The target is the outer-membrane lipoprotein LolB from Candidatus Accumulibacter, possibly just one domain of it, and the binder is a 118-residue nanobody. All structures and verdicts here are computed, and no affinity has been measured.

Target sequence: MFLVALTLAACSTRPPLQQPSPAALQRDQLQDFVLVGRFTLRDAARSYAGRIEWHHQGERDALLLSSPLGQGIAEITGDGSGARLRSSDGGERTAASSDELLQDVLGYPIGLGRLLAWLRGSNAEGSRLERDALGRPLRLRHEDWRVDYEYDTDAPQALADRLFVEREGGFVLRLRIEEWRLPSATNAAP

Starting nanobody: QVQLVESGGGLVQAGGSLRLSCAASGSTSSIGLMGWYRQAPGKQRDFLAVITRVGSTFYADSVKGRFTISRDNAKNTAYLQMNSLKVEDTAVYYCAAEDKFSDGVDYWGQGTQVTVSS

Co-folded model of the target and the binder:
């Protein structure tokens, strides 16, 4: 049952990596990140597609939205005291929160707070979270929202690679996360 | 690994009604949306309606108010109730399914003919 069985059955028993990948990061430590991905939105009248790059650090958010071809459309920056939108045509707006600006840009009722809670699999009051066999978020229901999760790896701490979001009343979002970037271990001590 | 089988097509008089059914089998837990399309001879396949697992529906403008999509998740079956049928509704009607995590239609049924006579 030694190396012969391993070479015949699967490569999963070989040490495939020298270092842990960012996808293996523990979910309860997801505070600071860069997320790069693609999304599609569908409502009663149309489909819409785009790209997102989201830098989240503490209360600060920096969000770049672009067309499917990669042309920048809008940049939202914000912190706990306010937010600013800069559009590709040179326009600027401010608002009390980056949530408000994101909802305005997308034209849908999705703020950064709700998206972050989904990415963490957080149990907000009134939500129900179902977990897979590895303890990872599998399905989440909150109010009129339902979120399904899919993962490319079999690690208990893996971050989601795909979200399928449905809302009662005619809304579907697919988010495909192409890359997670996490900060290096550094001088950050409790 | 999903198979879709339509039924309920046939000949109907203008102004009449038909109900189409689409039964899904195989790896049906992967299905996010089920829907209906149609194709008349010499034309492109047209979107008609889709329904999500939570019952949200989307319709083409051309059929709003006349067609109703519904879904029985326990039976893995979608339905298209077609009322006030017109000769222009004559086409092959296709069931479609979209996987949760991919964009666009992943599975098609074989189609069922609907013919509306005046």
């Amino acid at each position: 049952m030694f190396l012969v069985a391993l070479t015949l059955a699967a490569c999963s028993t070989r040490p495939p990596l020298q270092q842990p990948s960012p996808a293996a990061l523990q979910r309860d430590q997801l505070q600071d990140f860069v997320l790069v991905g693609r999304f599609t939105l569908r409502d009663a009248a149309r489909s819409y597609a785009g790209r997102i790059e989201w830098h989240h650090q503490g209360e600060r958010d920096a969000l770049l939205l672009s067309s499917p071809l990669g042309q920048g459309i809008a940049e939202i920056t914000g912190d706990g005291s306010g937010a600013r939108l800069r559009s590709s045509d040179g326009g600027e707006r401010t608002a009390a929160s980056s949530d408000e600006l994101l909802q305005d840009v997308l034209g849908y009722p999705i703020g950064l707070g709700r998206l972050l809670a989904w990415l963490r699999g957080s149990n907000a009051e009134g939500s129900r979270l179902e977990r897979d066999a590895l303890g990872r978020p599998l399905r989440l229901r909150h109010e009129d929202w339902r979120v399904d999760y899919e993962y490319d790896t079999d690690a208990p701490q893996a971050l989601a690679d795909r979200l399928f979001v449905e809302r009662e009343g005619g809304f579907v979002l697919r988010l495909r996360i192409e890359e997670w970037r996490l900060p290096s271990a550094t001088n950050a001590a409790p | 690994q999903v198979q879709l089988v339509e039924s309920g097509g046939g000949l109907v008089q203008a102004g009449g009604s038909l109900r189409l059914s689409c039964a899904a089998s195989g790896s049906t837990s992967s299905i996010g949306l089920m829907g209906w399309y149609r194709q008349a001879p010499g034309k492109q396949r047209d979107f008609l309606a889709v329904i999500t697992r939570v019952g949200s529906t989307f319709y083409a403008d051309s059929v709003k108010g006349r067609f109703t999509i519904s879904r029985d998740n326990a039976k893995n079956t979608a339905y298209l109730q077609m009322n006030s049928l017109k000769v222009e509704d004559t086409a092959v009607y296709y069931c479609a399914a979209e996987d949760k995590f991919s964009d666009g239609v992943d599975y098609w049924g074989q189609g069922t003919q609907v013919t509306v006579s005046s």

Residues are numbered sequentially along each chain, without an antibody numbering scheme. The starting design sits against a patch of LolB made mostly of strands and rich in charged side chains. From CDR1, Leu33 rests on the target's Phe164. CDR2 covers the target's Glu166 and the loops around Ala44 and Gly169, while CDR3 reaches from the target's Thr40 and Arg174 across to Asp148 and Glu150. Each design is one nanobody mutation made on the running best, initially this starting sequence.

Problem 1. Thr52 in CDR2 only grazes the target's Glu166 and Val172. What does T52K do?

Solution. It is computed to be strongly unfavorable, and no reliable binding pose emerges. Lysine could in principle pair with Glu166, but its long side chain probably lacks room where threonine fits.

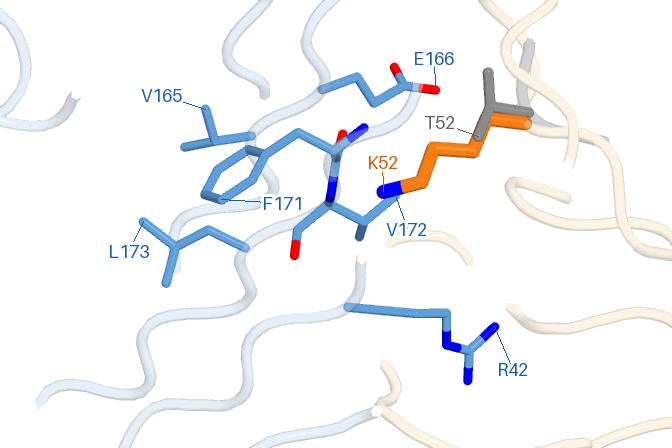
T52K overlaid on the earlier pose near the target's Arg42, Glu166 and Val172, with the old side chain gray, the new one orange and target residues blue. In every panel, a dashed line is a polar contact in that particular model; the description keeps to bonds found in a majority of the models.

Problem 2. Phe101 in CDR3 lies against the target's Asp148, Tyr149, Glu150, Arg162, Leu163 and Phe164. How does F101Y fare?

Solution. The mutation is computed to be very unfavorable, leaving the nanobody's placement uncertain. Tyrosine adds only a hydroxyl, which suggests a snug site with no room or partner for that group.

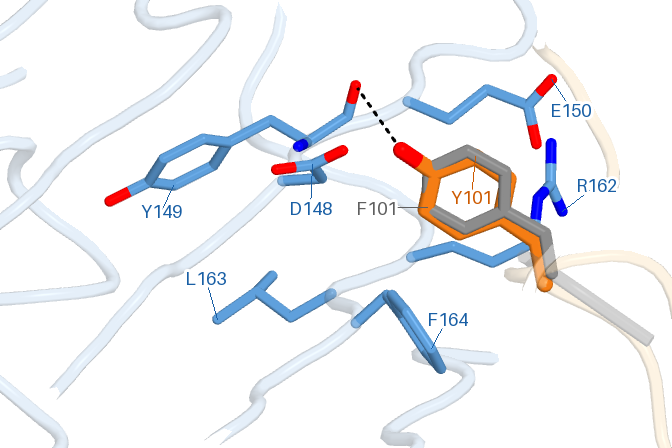
F101Y among the target's Asp148, Glu150, Arg162 and Phe164.

Problem 3. Lys100 in CDR3 touches the target's Phe164 and forms a salt bridge with Asp148, while its backbone hydrogen-bonds to Arg174. What follows from K100R?

Solution. A large unfavorable change is computed, with no dependable complex. The charge is unchanged, so shape may be the cause: arginine's broad, flat tip may not fit where lysine's compact amine does.

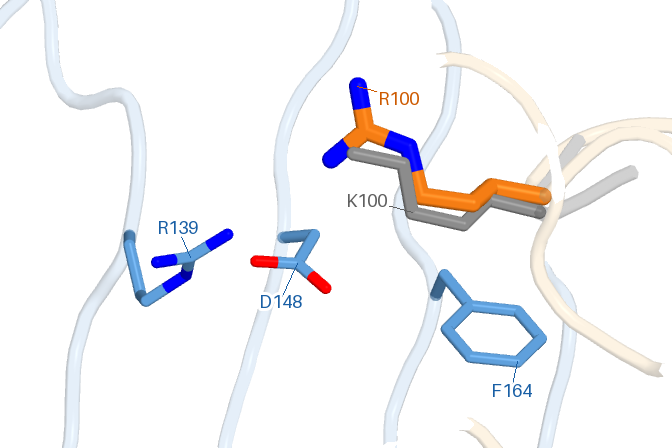
K100R with the target's Arg139, Asp148 and Phe164.

Problem 4. Phe101 spans the target's strands at Asp148 to Glu150 and Arg162 to Phe164. What is the effect of F101L?

Solution. This design is computed to be highly unfavorable and cannot be placed with confidence. Leucine is hydrophobic too, but smaller and branched, and probably cannot cover the surface that the flat ring does.

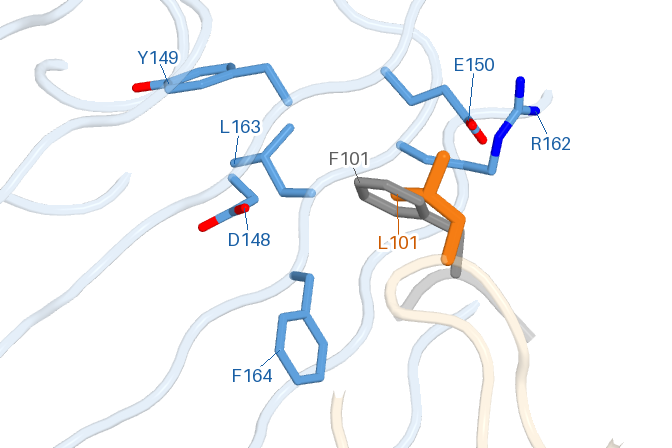
F101L overlaid on the earlier pose, beside the target's Asp148, Glu150, Arg162 and Phe164.

Problem 5. Gly32 in CDR1 makes only glancing contact with the target's Phe164 and Glu166. How does G32R turn out?

Solution. The computed effect is strongly unfavorable, and no trustworthy pose remains. Despite the acid nearby, there may be no space for arginine, or the loop may need glycine's backbone freedom.

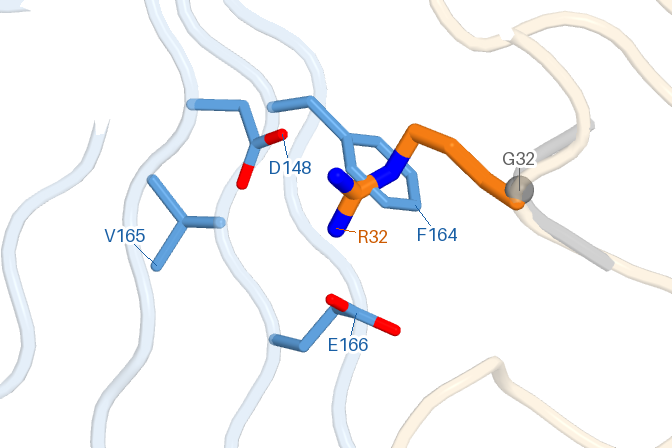
G32R overlaid on the earlier pose, near the target's Asp148, Phe164 and Glu166.

Problem 6. Phe58 in CDR2 rests against the target's Arg42, Asp43, Ala44, Gly170 and Val172. What happens with F58H?

Solution. It is computed to be unfavorable. His58 touches the target's Ala44 and hydrogen-bonds to its backbone but gives up the other contacts. Elsewhere, the nanobody's Thr52 and Arg53 gain contact with Val172 and Arg146, respectively, while its Asp103 loses Thr40. One hydrogen bond apparently does not repay the broad coverage of a larger, less polar ring.

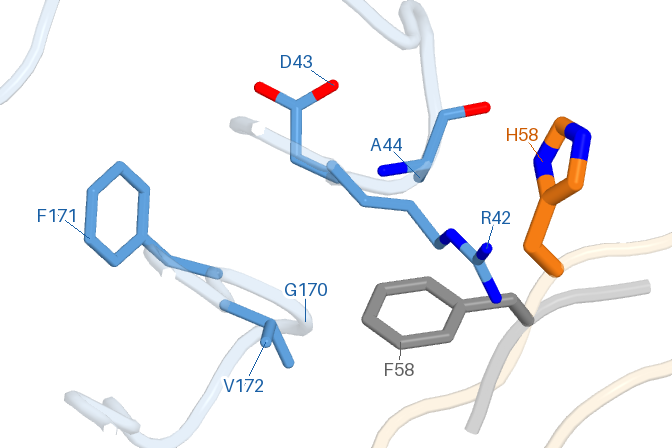
F58H with the target's Arg42, Asp43, Ala44, Gly170 and Val172.

Problem 7. Val54 in CDR2 leans on the target's Glu166 and Glu168. What does V54I bring?

Solution. The mutation is computed to be favorable, and this design becomes the running best. Ile54 keeps both contacts and also reaches the target's Arg167. Its extra carbon likely fills a little more space while preserving valine's branched shape.

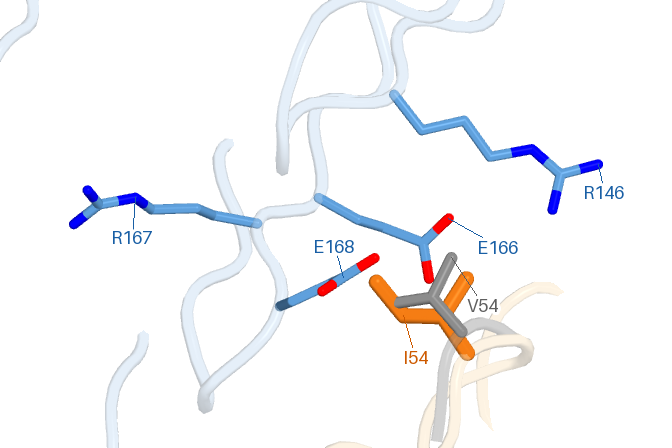
V54I beside the target's Arg146, Glu166, Arg167 and Glu168.

Problem 8. Asp99 in CDR3 hydrogen-bonds through its backbone to the target's Arg174. How does D99W compare?

Solution. It is computed to be unfavorable. Trp99 keeps the backbone bond and its large ring finds no new partner, so the contacts do not explain the decline.

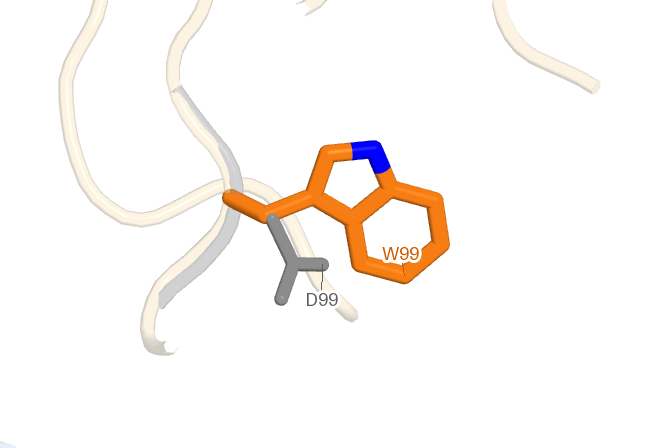
D99W, with no target residue close enough to be drawn.

Problem 9. Ser30 in CDR1 has no lasting contact with the target. What comes of S30R?

Solution. A favorable change is computed, and S30R joins V54I in the running best. Arg30 forms a salt bridge with the target's Glu150. The long, positive side chain seems to bridge a gap that serine cannot, extending the interface at its edge.

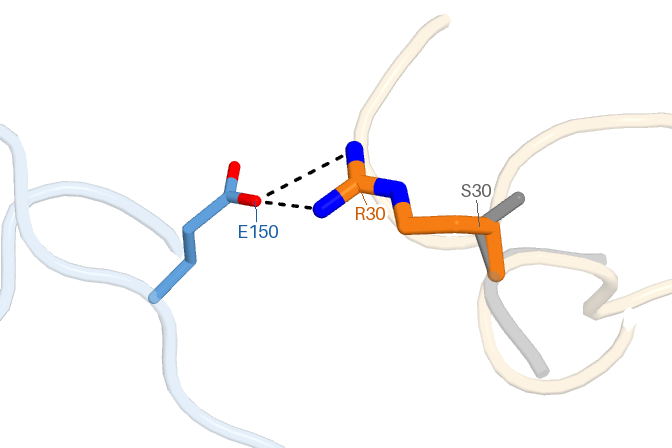
S30R and the target's Glu150.

Problem 10. Ser102 in CDR3 makes a backbone hydrogen bond to the target's Arg174. What is the result of S102D?

Solution. This design is computed to be unfavorable. Asp102 retains the backbone bond but forms no salt bridge with Arg174. The nanobody's Arg53 is no longer close to the target's Arg139, which ought to help, so the contacts leave the result unexplained. The added charge may simply be costly without a partner.

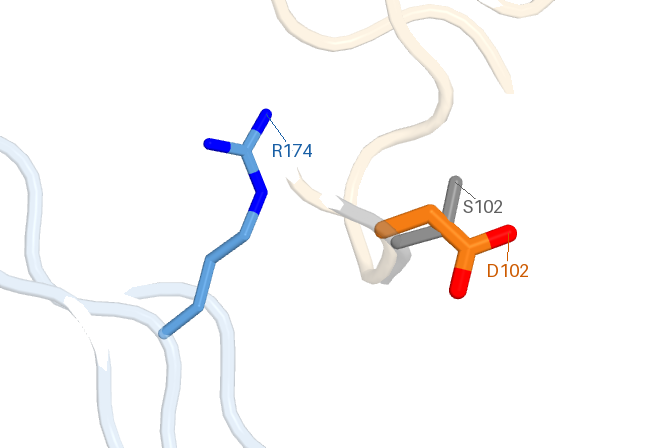
S102D and the target's Arg174.

Problem 11. Glu98 in CDR3 forms salt bridges with the target's Arg42 and Arg174. How does E98Q fare?

Solution. The computed outcome is very unfavorable, with no credible docked arrangement. Glutamine is nearly the same size but neutral, which points to the negative charge as an anchor for these arginines.

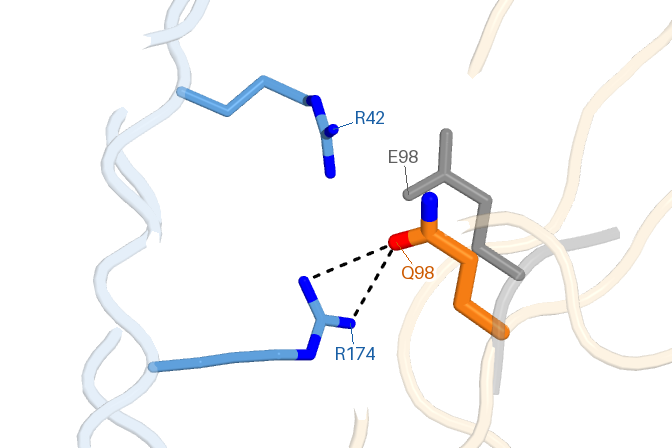
E98Q with the target's Arg42 and Arg174.

Problem 12. The target residues around the nanobody's Phe101 include the acids Asp148 and Glu150, as well as Arg162 and Phe164. What does F101K do?

Solution. It is computed to be strongly unfavorable, and the pose becomes uncertain. Together with the tyrosine and leucine designs, this suggests a site suited to a flat, wholly nonpolar ring, despite the charges around it.

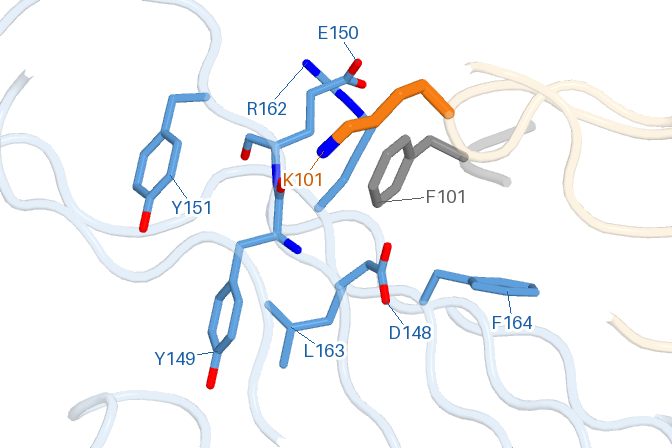
F101K overlaid on the earlier pose, among the target's Asp148, Glu150, Arg162 and Phe164.

Problem 13. Asp99 meets the target only through its backbone bond to Arg174. What is the effect of D99G?

Solution. An unfavorable effect is computed. Gly99 keeps that bond, and the nanobody's Asp103 gains a salt bridge with the target's Arg38. However, Asp103 loses its hold on Thr40, and the nanobody's Arg30 loses its bridge to Glu150. Since both tryptophan and glycine fall short, aspartate may help set the shape of CDR3.

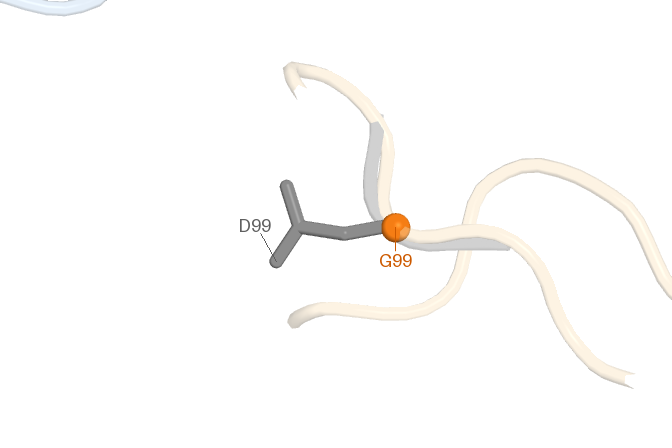
D99G, with no target residue near enough to be shown.

Problem 14. Arg53 in CDR2 forms salt bridges with the target's Asp148 and Glu166, touches Phe164 and hydrogen-bonds to Glu166 through its backbone. It also lies near the target's Arg139 and Arg146. How does R53L turn out?

Solution. It is computed to be favorable and is carried into the running best. Leu53 keeps only the backbone bond, while the nanobody's Thr52 now nestles against Glu166 and hydrogen-bonds to it. Elsewhere, the nanobody's Phe58 loses Val172 and its Lys100 comes near Arg146. Relief from repulsion at position 53, along with the closer fit of Thr52, plausibly outweighs the lost salt bridges.

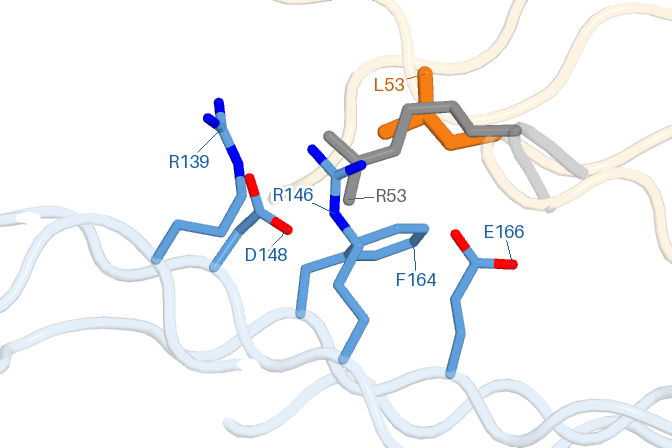
R53L with the target's Arg139, Arg146, Asp148, Phe164 and Glu166.

Problem 15. The nanobody's Ser102 still bonds through its backbone to the target's Arg174. What follows from S102G?

Solution. The mutation is computed to be roughly neutral and is not kept. Gly102 only brushes Arg174, and the nanobody's Asp103 lies less closely against Thr40. The serine side chain seems to contribute little, even though aspartate here is unfavorable.

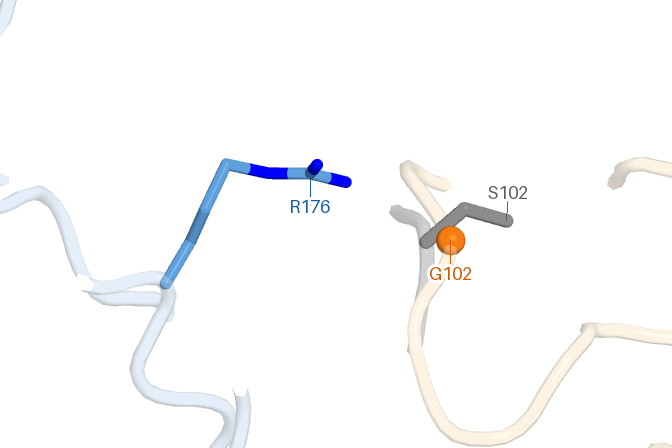
S102G near the target's Arg176.

The best design overall carries S30R, R53L and V54I. It is computed to be far more favorable than the start, with a confidently predicted interface.

Final nanobody: QVQLVESGGGLVQAGGSLRLSCAASGSTSRIGLMGWYRQAPGKQRDFLAVITLIGSTFYADSVKGRFTISRDNAKNTAYLQMNSLKVEDTAVYYCAAEDKFSDGVDYWGQGTQVTVSS

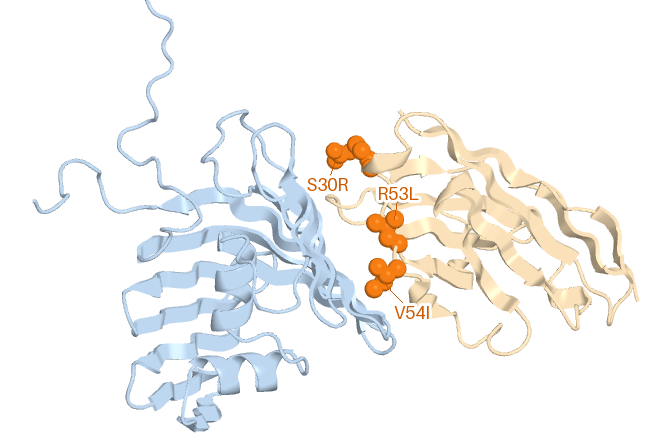
The whole final complex, with the target pale blue, the nanobody pale orange and the side chains that differ from the start as orange spheres.

For this face of LolB, the predictions favor a binder anchored by CDR3. It needs a negative charge at position 98 for the target's Arg42 and Arg174, lysine at 100 for Asp148, and phenylalanine at 101 across the strands bearing Glu150 and Phe164. Aspartate is preferred at 99 even though only its backbone bonds to the target, and either serine or glycine serves at 102.

Around that core, the predictions favor arginine at 30 to reach the target's Glu150, leucine over arginine at 53 near its Arg139 and Arg146, and isoleucine at 54 along Glu166 to Glu168. Phenylalanine at 58 suits the loops at the target's Ala44 and Gly170, and the small Gly32 and Thr52 are best retained in the nanobody.

The changes to avoid are long, positive side chains at 32 and 52, an acid at 102, and even conservative swaps at 98, 100 and 101. An opposite charge nearby is not enough to justify a mutation: in these predictions, the added charge that helps is one that appears to have both room and a partner within reach.